Engineer: The target is tRNA 2-thiouridine synthesizing protein C from Desulfarculaceae: MEGIERVCILVNEPQDSWEGLRSTLGLLVENLWGACFFIDTTIELPAEKSEEEFQENLEMLDDLEGECYTNVKANADRFEFLEYLSLEEMVEKIKTYQIIVPF

The starting antibody Fv is: VH: EVQLLQSGAELVRPGALVKLSCKASGFTIIKYRMHWVKQRPEQGLEWFGWILLFLDKDIYDPKFQGKASITADTSSNTAYLQLSSLTSEDTAVYYCAGIRRPRELENYWGQGTSVTVSS VL: DVLMTQTPLSLPVSLGDQASISCRSSQSLVNFNGNNLLEWYLQKPGQSPKLLIYKASNRYSGVPDRFSGSGSGTDFTLKISRVEAEDLGVYYCFQSFDQIQTFGGGTKLEIK

Backbone model:
């Protein structure tokens, strides 16, 4: 028997964008419910990763019914499945999570 | 046209090994959870597990570990179920299913493959 | 494992009757979004299973509106408002909440 423990992945440095999203996917695929928050950061990818690959991973996150948020509007305009929230809205959402993991 | 086409019926001896295939057309399996399900004659459905190639992840029911191996191949767009050390309890129909939710749920089933283990 | 218990095992009906099938799980199937990860399948003789209902109450594409699902947590019900001959077969509930997913034992809907 396992209770629902919801995990919040916080990304606040551009270079952590890829690994933050991949870690969130890893939680979701194992039914360890997670969401990814891009806070006060741009999204930068490793040299060997493309924007198309990042977009595909966001699509997979949506397929797994995960959530992905940012308070930087340019991020949300750039990628589908990445929802804009004001900082106040993000704080309210983060409060609903039992475990918070900063990247 | 979306289809999961499973390999033909198998008649095999106890102790043998069989590998069943499930080929998709009309969609690419890499982003789908590809499930396998067993049904013994006149009995219910038993879930074996799934594979999701996009994340290189699989999950098995522990009852079938050592008996069953689920794999898939992107280049042939085919999922596989390998069954080893066959006994009469493995006589069943085996179904594959592809499940994904891009915008609307997609839930596709193959036609089933009959495996008969004769003594 | 999450145990899925269906009742009844056999449900004889007359065409046009309402049918009601129960499924109980050994633990709650509610995920973090408040969704019940419970599905209903129909398997007609000689055919593969066909999805009818997902997330306890959502009809799958192409499923007639005489099928409805309800319930939450551990208790779920599938109702057929007016049984037609094409509805006959075995109904299974299925949970996808746990890593190890499980079917119920099945309910055979048959003509009285």
């Amino acid at each position: 028997m396992e209770g629902i423990e919801r995990v919040c992945i916080l990304v606040n440095e551009p270079q952590d964008s890829w690994e933050g999203l991949r870690s969130t996917l890893g939680l979701l695929v194992e039914n360890l419910w997670g969401a990814c928050f891009f806070i006060d950061t741009t999204i930068e990818l490793p040299a060997e990763k493309s924007e198309e690959e990042f977009q595909e991973n966001l699509e997979m996150l949506d397929d797994l019914e995960g959530e992905c948020y940012t308070n930087v509007k340019a991020n949300a305009d750039r990628f589908e499945f990445l929802e804009y929230l004001s900082l106040e809205e993000m704080v309210e959402k983060i409060k609903t999570y039992q475990i918070i993991v900063p990247f | 046209e979306v289809q999961l086409l499973q390999s033909g019926a198998e008649l095999v001896r106890p102790g043998a090994l069989v590998k069943l295939s499930c080929k998709a057309s009309g969609f690419t399996i890499i982003k789908y959870r590809m499930h396998w399900v067993k049904q013994r004659p006149e009995q219910g459905l038993e879930w074996f597990g799934w594979i999701l190639l996009f994340l290189d992840k699989d999950i098995y029911d522990p009852k079938f570990q050592g008996k069953a191996s689920i794999t898939a191949d992107t280049s042939s767009n085919t999922a596989y179920l390998q069954l080893s050390s066959l006994t009469s309890e493995d006589t069943a129909v085996y179904y594959c299913a592809g499940i994904r939710r891009p915008r609307e749920l997609e839930n596709y089933w193959g036609q089933g493959t009959s495996v008969t283990v004769s003594s | 494992d999450v145990l899925m218990t269906q009742t009844p095992l056999s449900l004889p009906v007359s065409l046009g009757d309402q049918a009601s099938i129960s499924c109980r799980s050994s633990q709650s199937l509610v995920n973090f979004n408040g969704n019940n990860l419970l599905e209903w399948y129909l398997q007609k003789p000689g055919q593969s299973p066909k999805l009818l209902i997902y997330k306890a109450s959502n009809r799958y594409s192409g499923v007639p509106d005489r099928f409805s699902g309800s319930g939450s947590g551990t208790d779920f019900t599938l109702k057929i408002s007016r049984v037609e001959a094409e509805d006959l077969g075995v109904y299974y509930c299925f949970q996808s909440f746990d890593q190890i997913q499980t079917f119920g034992g099945g309910t055979k809907l048959e003509i009285k």

Where does it sit?

Analyst: On an acidic helix bearing E56, E59 and D63, and on nearby hydrophobic side chains including V29, M60 and W33. Target residues have no prefix, while H: and L: mark the heavy and light chains, each numbered sequentially. All structures and binding effects here are computed, not measured. Each design is compared with the reference, the best so far.

Engineer: Does H:K57R push affinity up or down?

Analyst: Neither direction, the prediction suggests. In CDR-H2, the lysine lies against E30 and forms a salt bridge with it. Arginine loses the packing but keeps the bridge, so either positive side chain seems to serve. The reference stays.

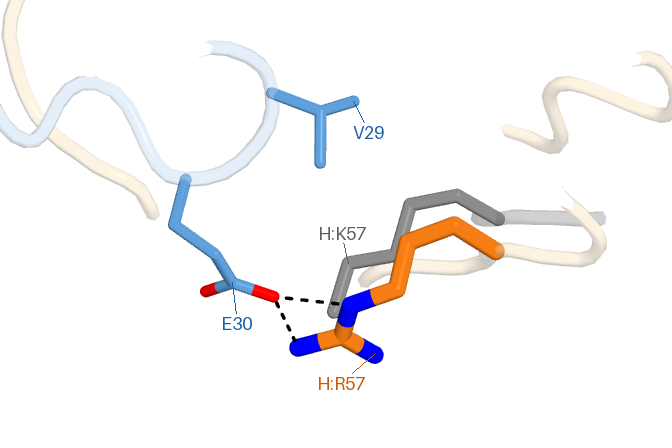
H:K57R near V29 and E30, with the old side chain gray, the new one orange and target residues blue. Only one of the repeated predictions is pictured each time, with dashes for its possible hydrogen bonds; only those that persist from model to model count as bonds in the text.

Engineer: Is H:L52A/L:F32Y a stronger binder than the reference, or a weaker one?

Analyst: Far weaker, as modelled. H:L52 in CDR-H2 grazes V29 and M60, and L:F32 in CDR-L1 rests on W33. The mutant has no reliable pose, so its contacts cannot tell us whether the shortened leucine, the added hydroxyl or both are responsible.

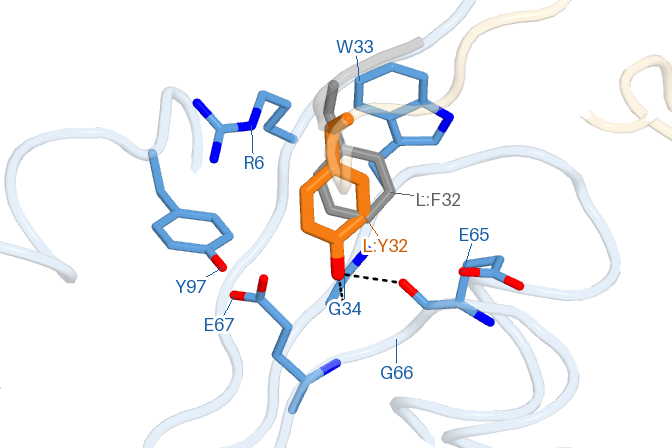
L:F32Y with target residues including R6, W33 and E67.

Engineer: If we introduce H:W50I, should we expect an improvement?

Analyst: No, expect a decline. The CDR-H2 tryptophan covers V29, and the smaller isoleucine makes no lasting target contact. H:F54 also slips off E56 and N57, and H:K31 loses its salt bridge to E59. New bridges from H:R33 to D63 and H:R101 to D62 do not compensate. The large ring may help seat the loop.

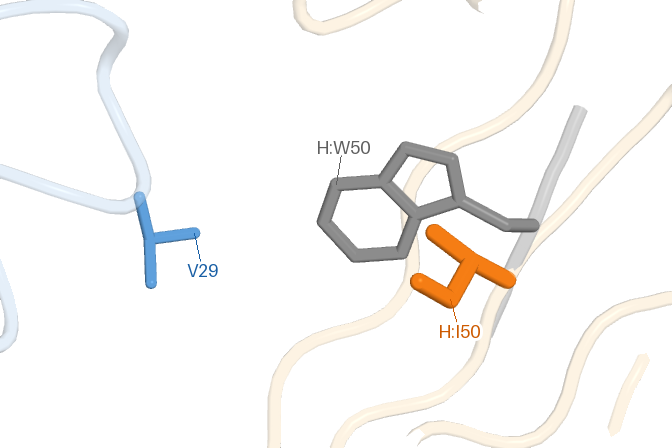
H:W50I beside V29.

Engineer: Which way does H:F54M/L:L37V move affinity?

Analyst: Neither way, in the prediction. Methionine is long and hydrophobic, and it keeps the CDR-H2 phenylalanine's packing against E56, N57 and M60. Its backbone also hydrogen-bonds to R22, which gains a salt bridge from H:D56. Position L:37 in CDR-L1 has no steady target contact with either side chain.

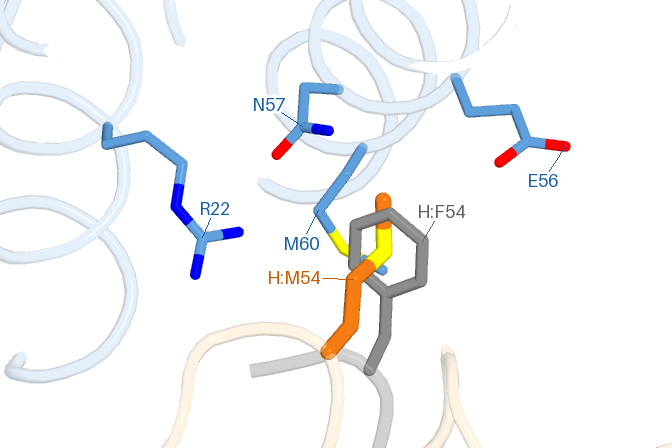
H:F54M among R22, E56, N57 and M60.

Engineer: Which describes H:R33G better, stronger or weaker?

Analyst: Predicted weaker. This CDR-H1 arginine only brushes V29 and L64, but with glycine those touches go, along with H:W50's contact with V29 and H:K31's bridge to E59. The arginine may support its neighbours, or glycine may make the loop too flexible.

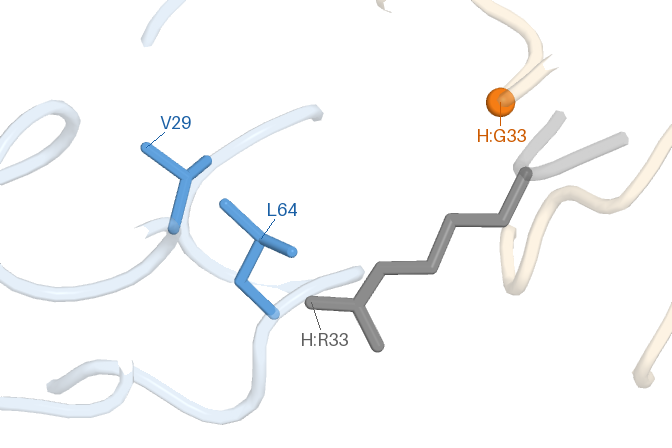
H:R33G near V29 and L64.

Engineer: Should H:F54V/L:N31L improve the binder?

Analyst: No, expect a large decline. Valine only skims R22 and M60, giving up the ring's fit against the helix. H:L55 leaves V29, H:K57 stops leaning on E30, and the H:K31 bridge to E59 goes. In CDR-L1, leucine settles against W33 and E65, where asparagine only grazed I4 and E65. The lost heavy-chain packing is the likelier cause, though the pairing prevents a firm assignment.

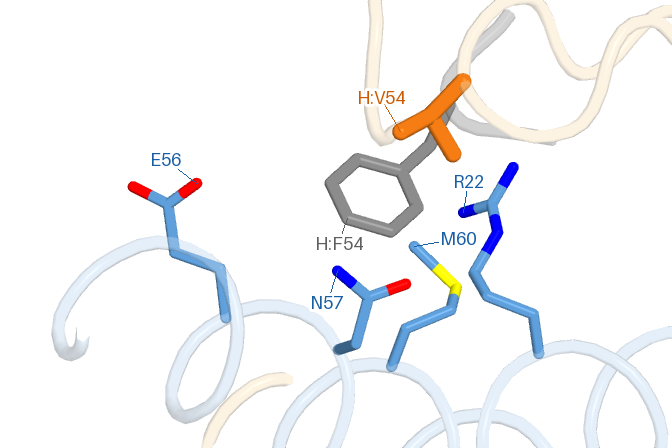
H:F54V with R22, E56, N57 and M60.

Engineer: Does H:R101Y raise affinity or lower it?

Analyst: Neither, by the computation. This CDR-H3 arginine sits at the fringe of D62, D63 and E65, and tyrosine is just as loosely placed by D63 and L64. H:L52 moves closer onto V29. A charge that is hardly engaged appears cheap to lose.

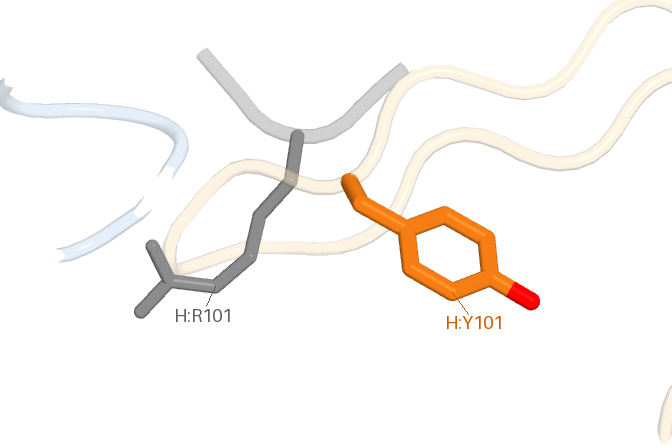
H:R101Y, with the old binder laid onto the new pose and no target residue close enough to draw.

Engineer: Is H:F54S stronger or weaker than the reference?

Analyst: Much weaker in the model. Serine makes a backbone hydrogen bond to R22 but loses the packing against E56, N57 and M60, and H:K31's bridge to E59 goes too. Methionine makes that same hydrogen bond and keeps the packing, so this lone mutation points to a need for hydrophobic bulk.

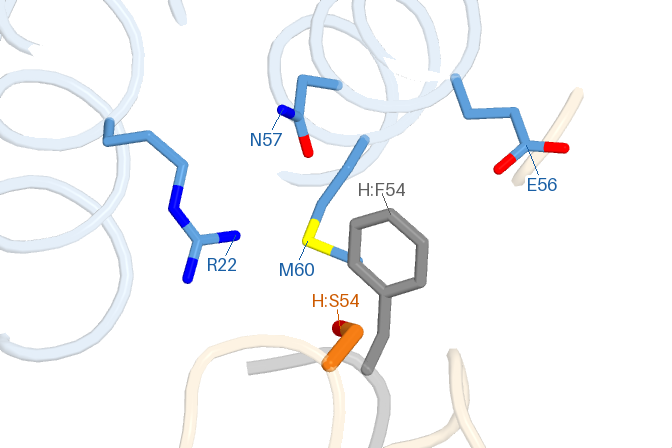
H:F54S facing R22, E56, N57 and M60.

Engineer: Would you expect H:R100N to help?

Analyst: No, expect no meaningful change. The CDR-H3 arginine bridges to E59 and D63, while asparagine holds no contact, and H:K31 also lets go of E59. H:D56 gains a bridge to R22, which may offset this. Exposed salt bridges often contribute little, because water competes for the charges.

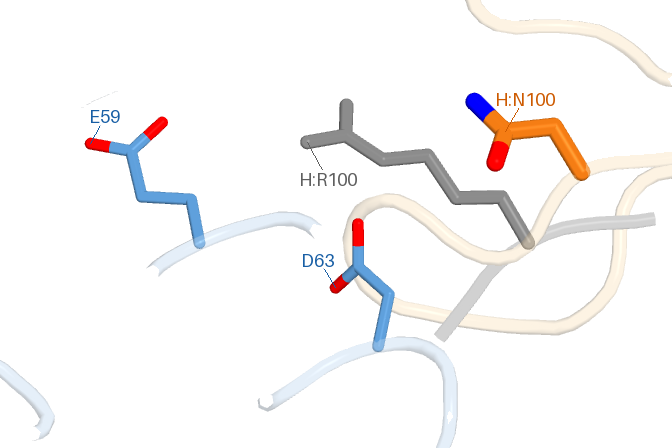
H:R100N near E59 and D63.

Engineer: Does H:F54Y/L:S96T send affinity up or down?

Analyst: It is predicted to stay level. Tyrosine keeps a ring against M60 and hydrogen-bonds to N57. In CDR-L3, threonine loses serine's faint contact with N31. Other contacts trade places: H:R33 gains a bridge to D63, H:K31 shifts from E59 to E56, and H:W50 leaves V29. A large side chain at H:54 again seems sufficient. The starting design remains the reference.

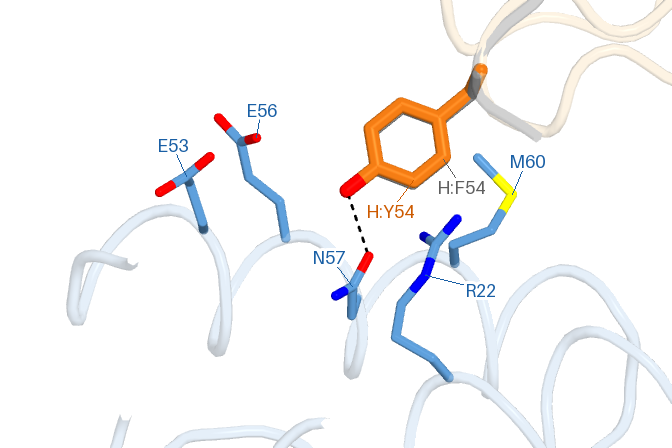
H:F54Y with target residues including E56, N57 and M60.

Engineer: Does H:P102V make a stronger binder or a weaker one?

Analyst: A stronger one, as predicted. The CDR-H3 proline just reaches D62 and D63, whereas valine nestles against E59 and F81. H:R33 bridges to D63, H:R101 gains a backbone hydrogen bond there, and H:K31 moves from E59 to E56, while H:W50 and H:K57 lose packing against V29 and E30. Removing proline's constraint plausibly lets the loop place a hydrophobic group on F81. This becomes the reference.

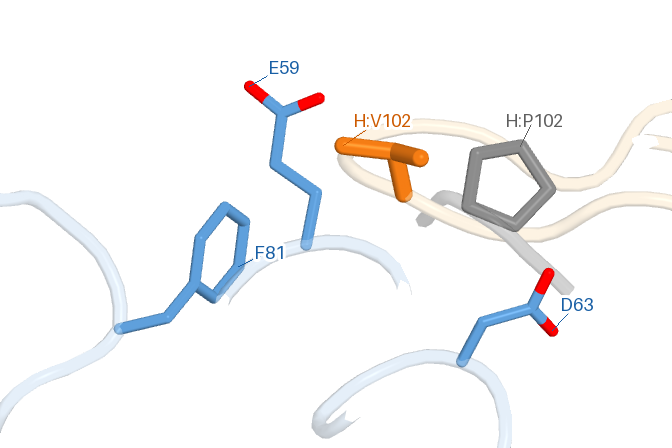
H:P102V with E59, D63 and F81.

Engineer: If we add L:Q99M, should the binder improve?

Analyst: No, expect much the same binding. The CDR-L3 glutamine lies against N31, and methionine extends that contact to E30. These polar loop residues probably offer a hydrophobic side chain little to bury. The mutation is not kept.

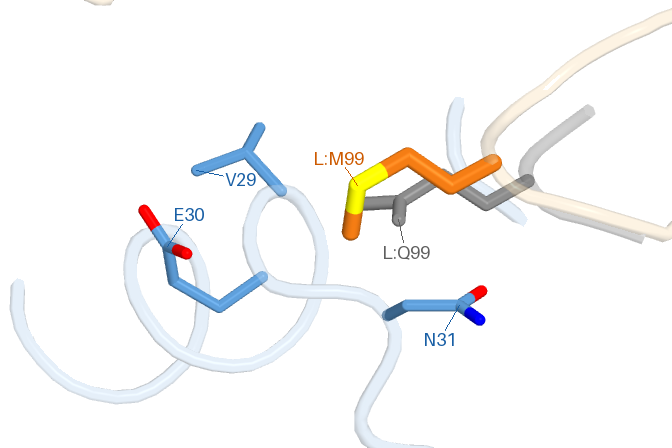
L:Q99M beside V29, E30 and N31.

Engineer: Does L:N33K/L:D98T push affinity up or down?

Analyst: Up, in the prediction. In CDR-L1, the asparagine hydrogen-bonds to the E65 backbone and touches E67. Lysine lies along both glutamates, hydrogen-bonds to the G66 backbone and forms a salt bridge with D62. H:R33 also settles onto L64. Position L:98 in CDR-L3 only grazes N31 either way, but threonine removes a negative charge near an acidic target. The lysine has the clearer contacts, though neither mutation is isolated. Both enter the reference.

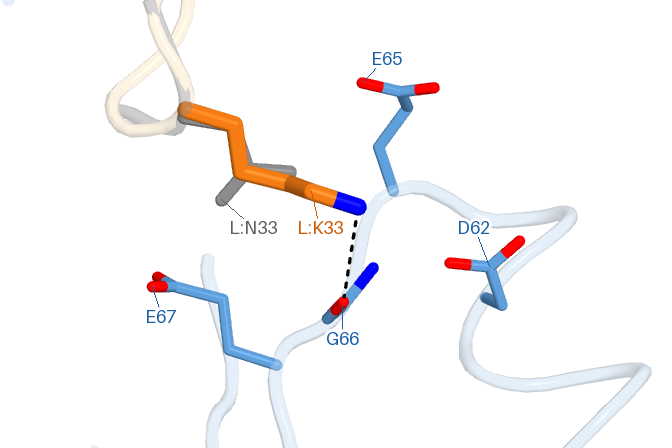
L:N33K with D62, E65, G66 and E67.

Engineer: Is H:K31P stronger or weaker than that?

Analyst: Neither; modelled binding is equivalent. This CDR-H1 lysine now lies across E56 and M60, with a salt bridge to E56, and proline retains only a light touch on M60. The contacts do not explain why the loss costs so little. The lysine stays.

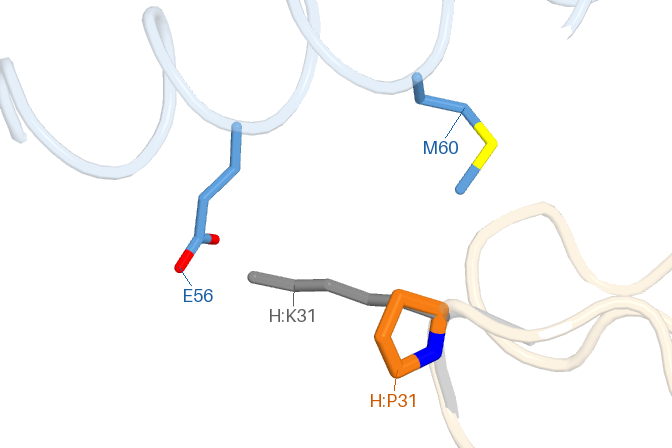
H:K31P near E56 and M60.

Engineer: Should we expect L:F32P to improve things?

Analyst: Yes, improvement is expected. Proline keeps the phenylalanine's contacts with R6 and W33, while L:L37 closes onto W33 and L:T98 onto I4. That comes despite losing H:L55's contact with M60, H:R100's bridge to E59 and L:K33's bond to G66. The compact, rigid residue may shape CDR-L1 so that its neighbours can approach. It joins the reference.

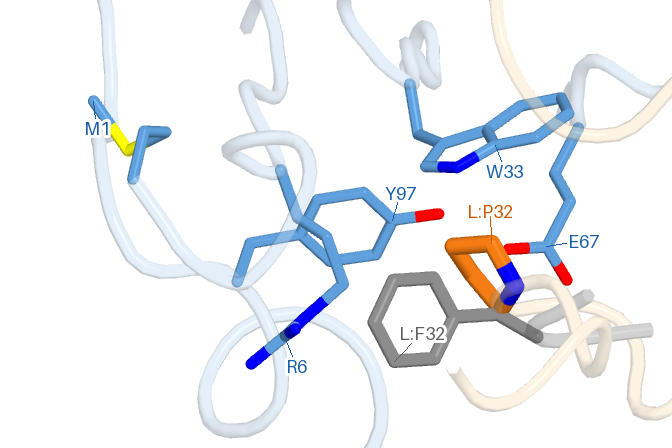
L:F32P with target residues including R6, W33 and E67.

Engineer: Which way does affinity go with H:K31W/H:R101N?

Analyst: Neither way, the model suggests. Tryptophan only skims E56, M60 and D63, losing the lysine's bridge to E56. H:R101 by now has salt bridges to D62 and E65 and hydrogen bonds with D62 and D63, of which asparagine keeps just the backbone bond to D63. L:T98 also leaves I4. In possible compensation, H:L55 regains M60, H:R100 regains E59 and H:V102 meets D63. The reference is unchanged.

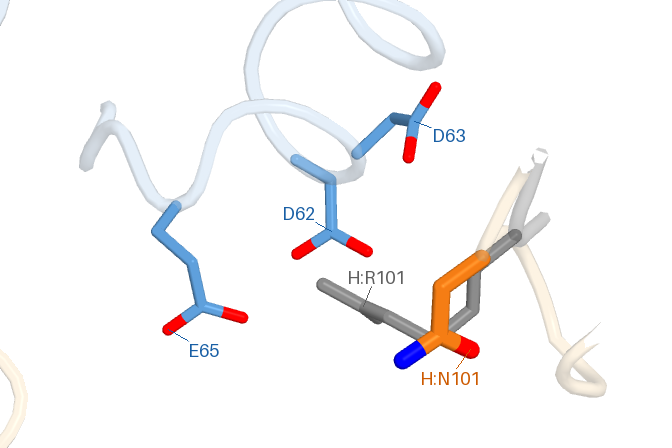
H:R101N with D62, D63 and E65.

Engineer: Is H:F54V/L:N31W a stronger binder or a weaker one?

Analyst: Predicted to be far weaker. Valine holds M60 but loses E56 and N57. H:K31 comes off E56 and M60, and H:L52 off M60, although H:L55 gains it. In CDR-L1, tryptophan retains the asparagine's contact with W33 and hydrogen-bonds to the E65 backbone. The outcome fits the earlier small side chains at H:54, but a cost from tryptophan cannot be excluded.

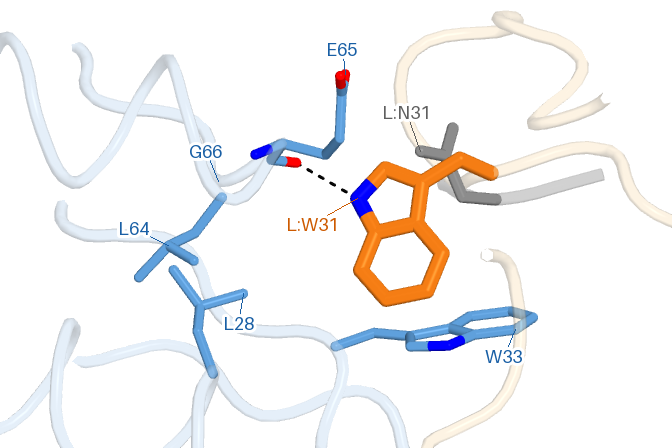
L:N31W with target residues including W33, L64 and E65.

Engineer: Which design is best overall?

Analyst: The one carrying H:P102V/L:F32P/L:N33K/L:D98T. It is predicted to bind far better than the start, with a confidently modelled interface: VH: EVQLLQSGAELVRPGALVKLSCKASGFTIIKYRMHWVKQRPEQGLEWFGWILLFLDKDIYDPKFQGKASITADTSSNTAYLQLSSLTSEDTAVYYCAGIRRVRELENYWGQGTSVTVSS VL: DVLMTQTPLSLPVSLGDQASISCRSSQSLVNPKGNNLLEWYLQKPGQSPKLLIYKASNRYSGVPDRFSGSGSGTDFTLKISRVEAEDLGVYYCFQSFTQIQTFGGGTKLEIK

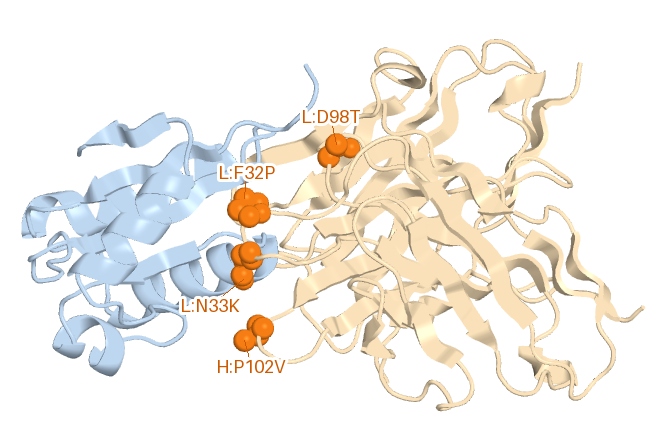
The final complex, with the target pale blue, the binder pale orange and the side chains that differ from the start as orange spheres.

Engineer: What does this target want from a binder?

Analyst: The predictions favor a large, mostly hydrophobic side chain at H:54, against E56, N57 and M60. Phenylalanine fits, and methionine and tyrosine are tolerated in their paired designs. They also favor keeping tryptophan at H:50 by V29, and arginine at H:33, which ends up against D63 and L64. Valine at H:102 extends the interface to F81.

On the light chain, they favor proline at L:32 against R6 and W33, and lysine at L:33 among D62, E65 and E67, together with neutral threonine at L:98. Positive charge suits this acidic surface, but individual salt bridges from H:31, H:100 and H:101 appear dispensable.

The predictions argue against small side chains at H:54, isoleucine at H:50, glycine at H:33 and the H:L52A/L:F32Y combination. Preserve the close packing first, then fit the loops and their charges around it.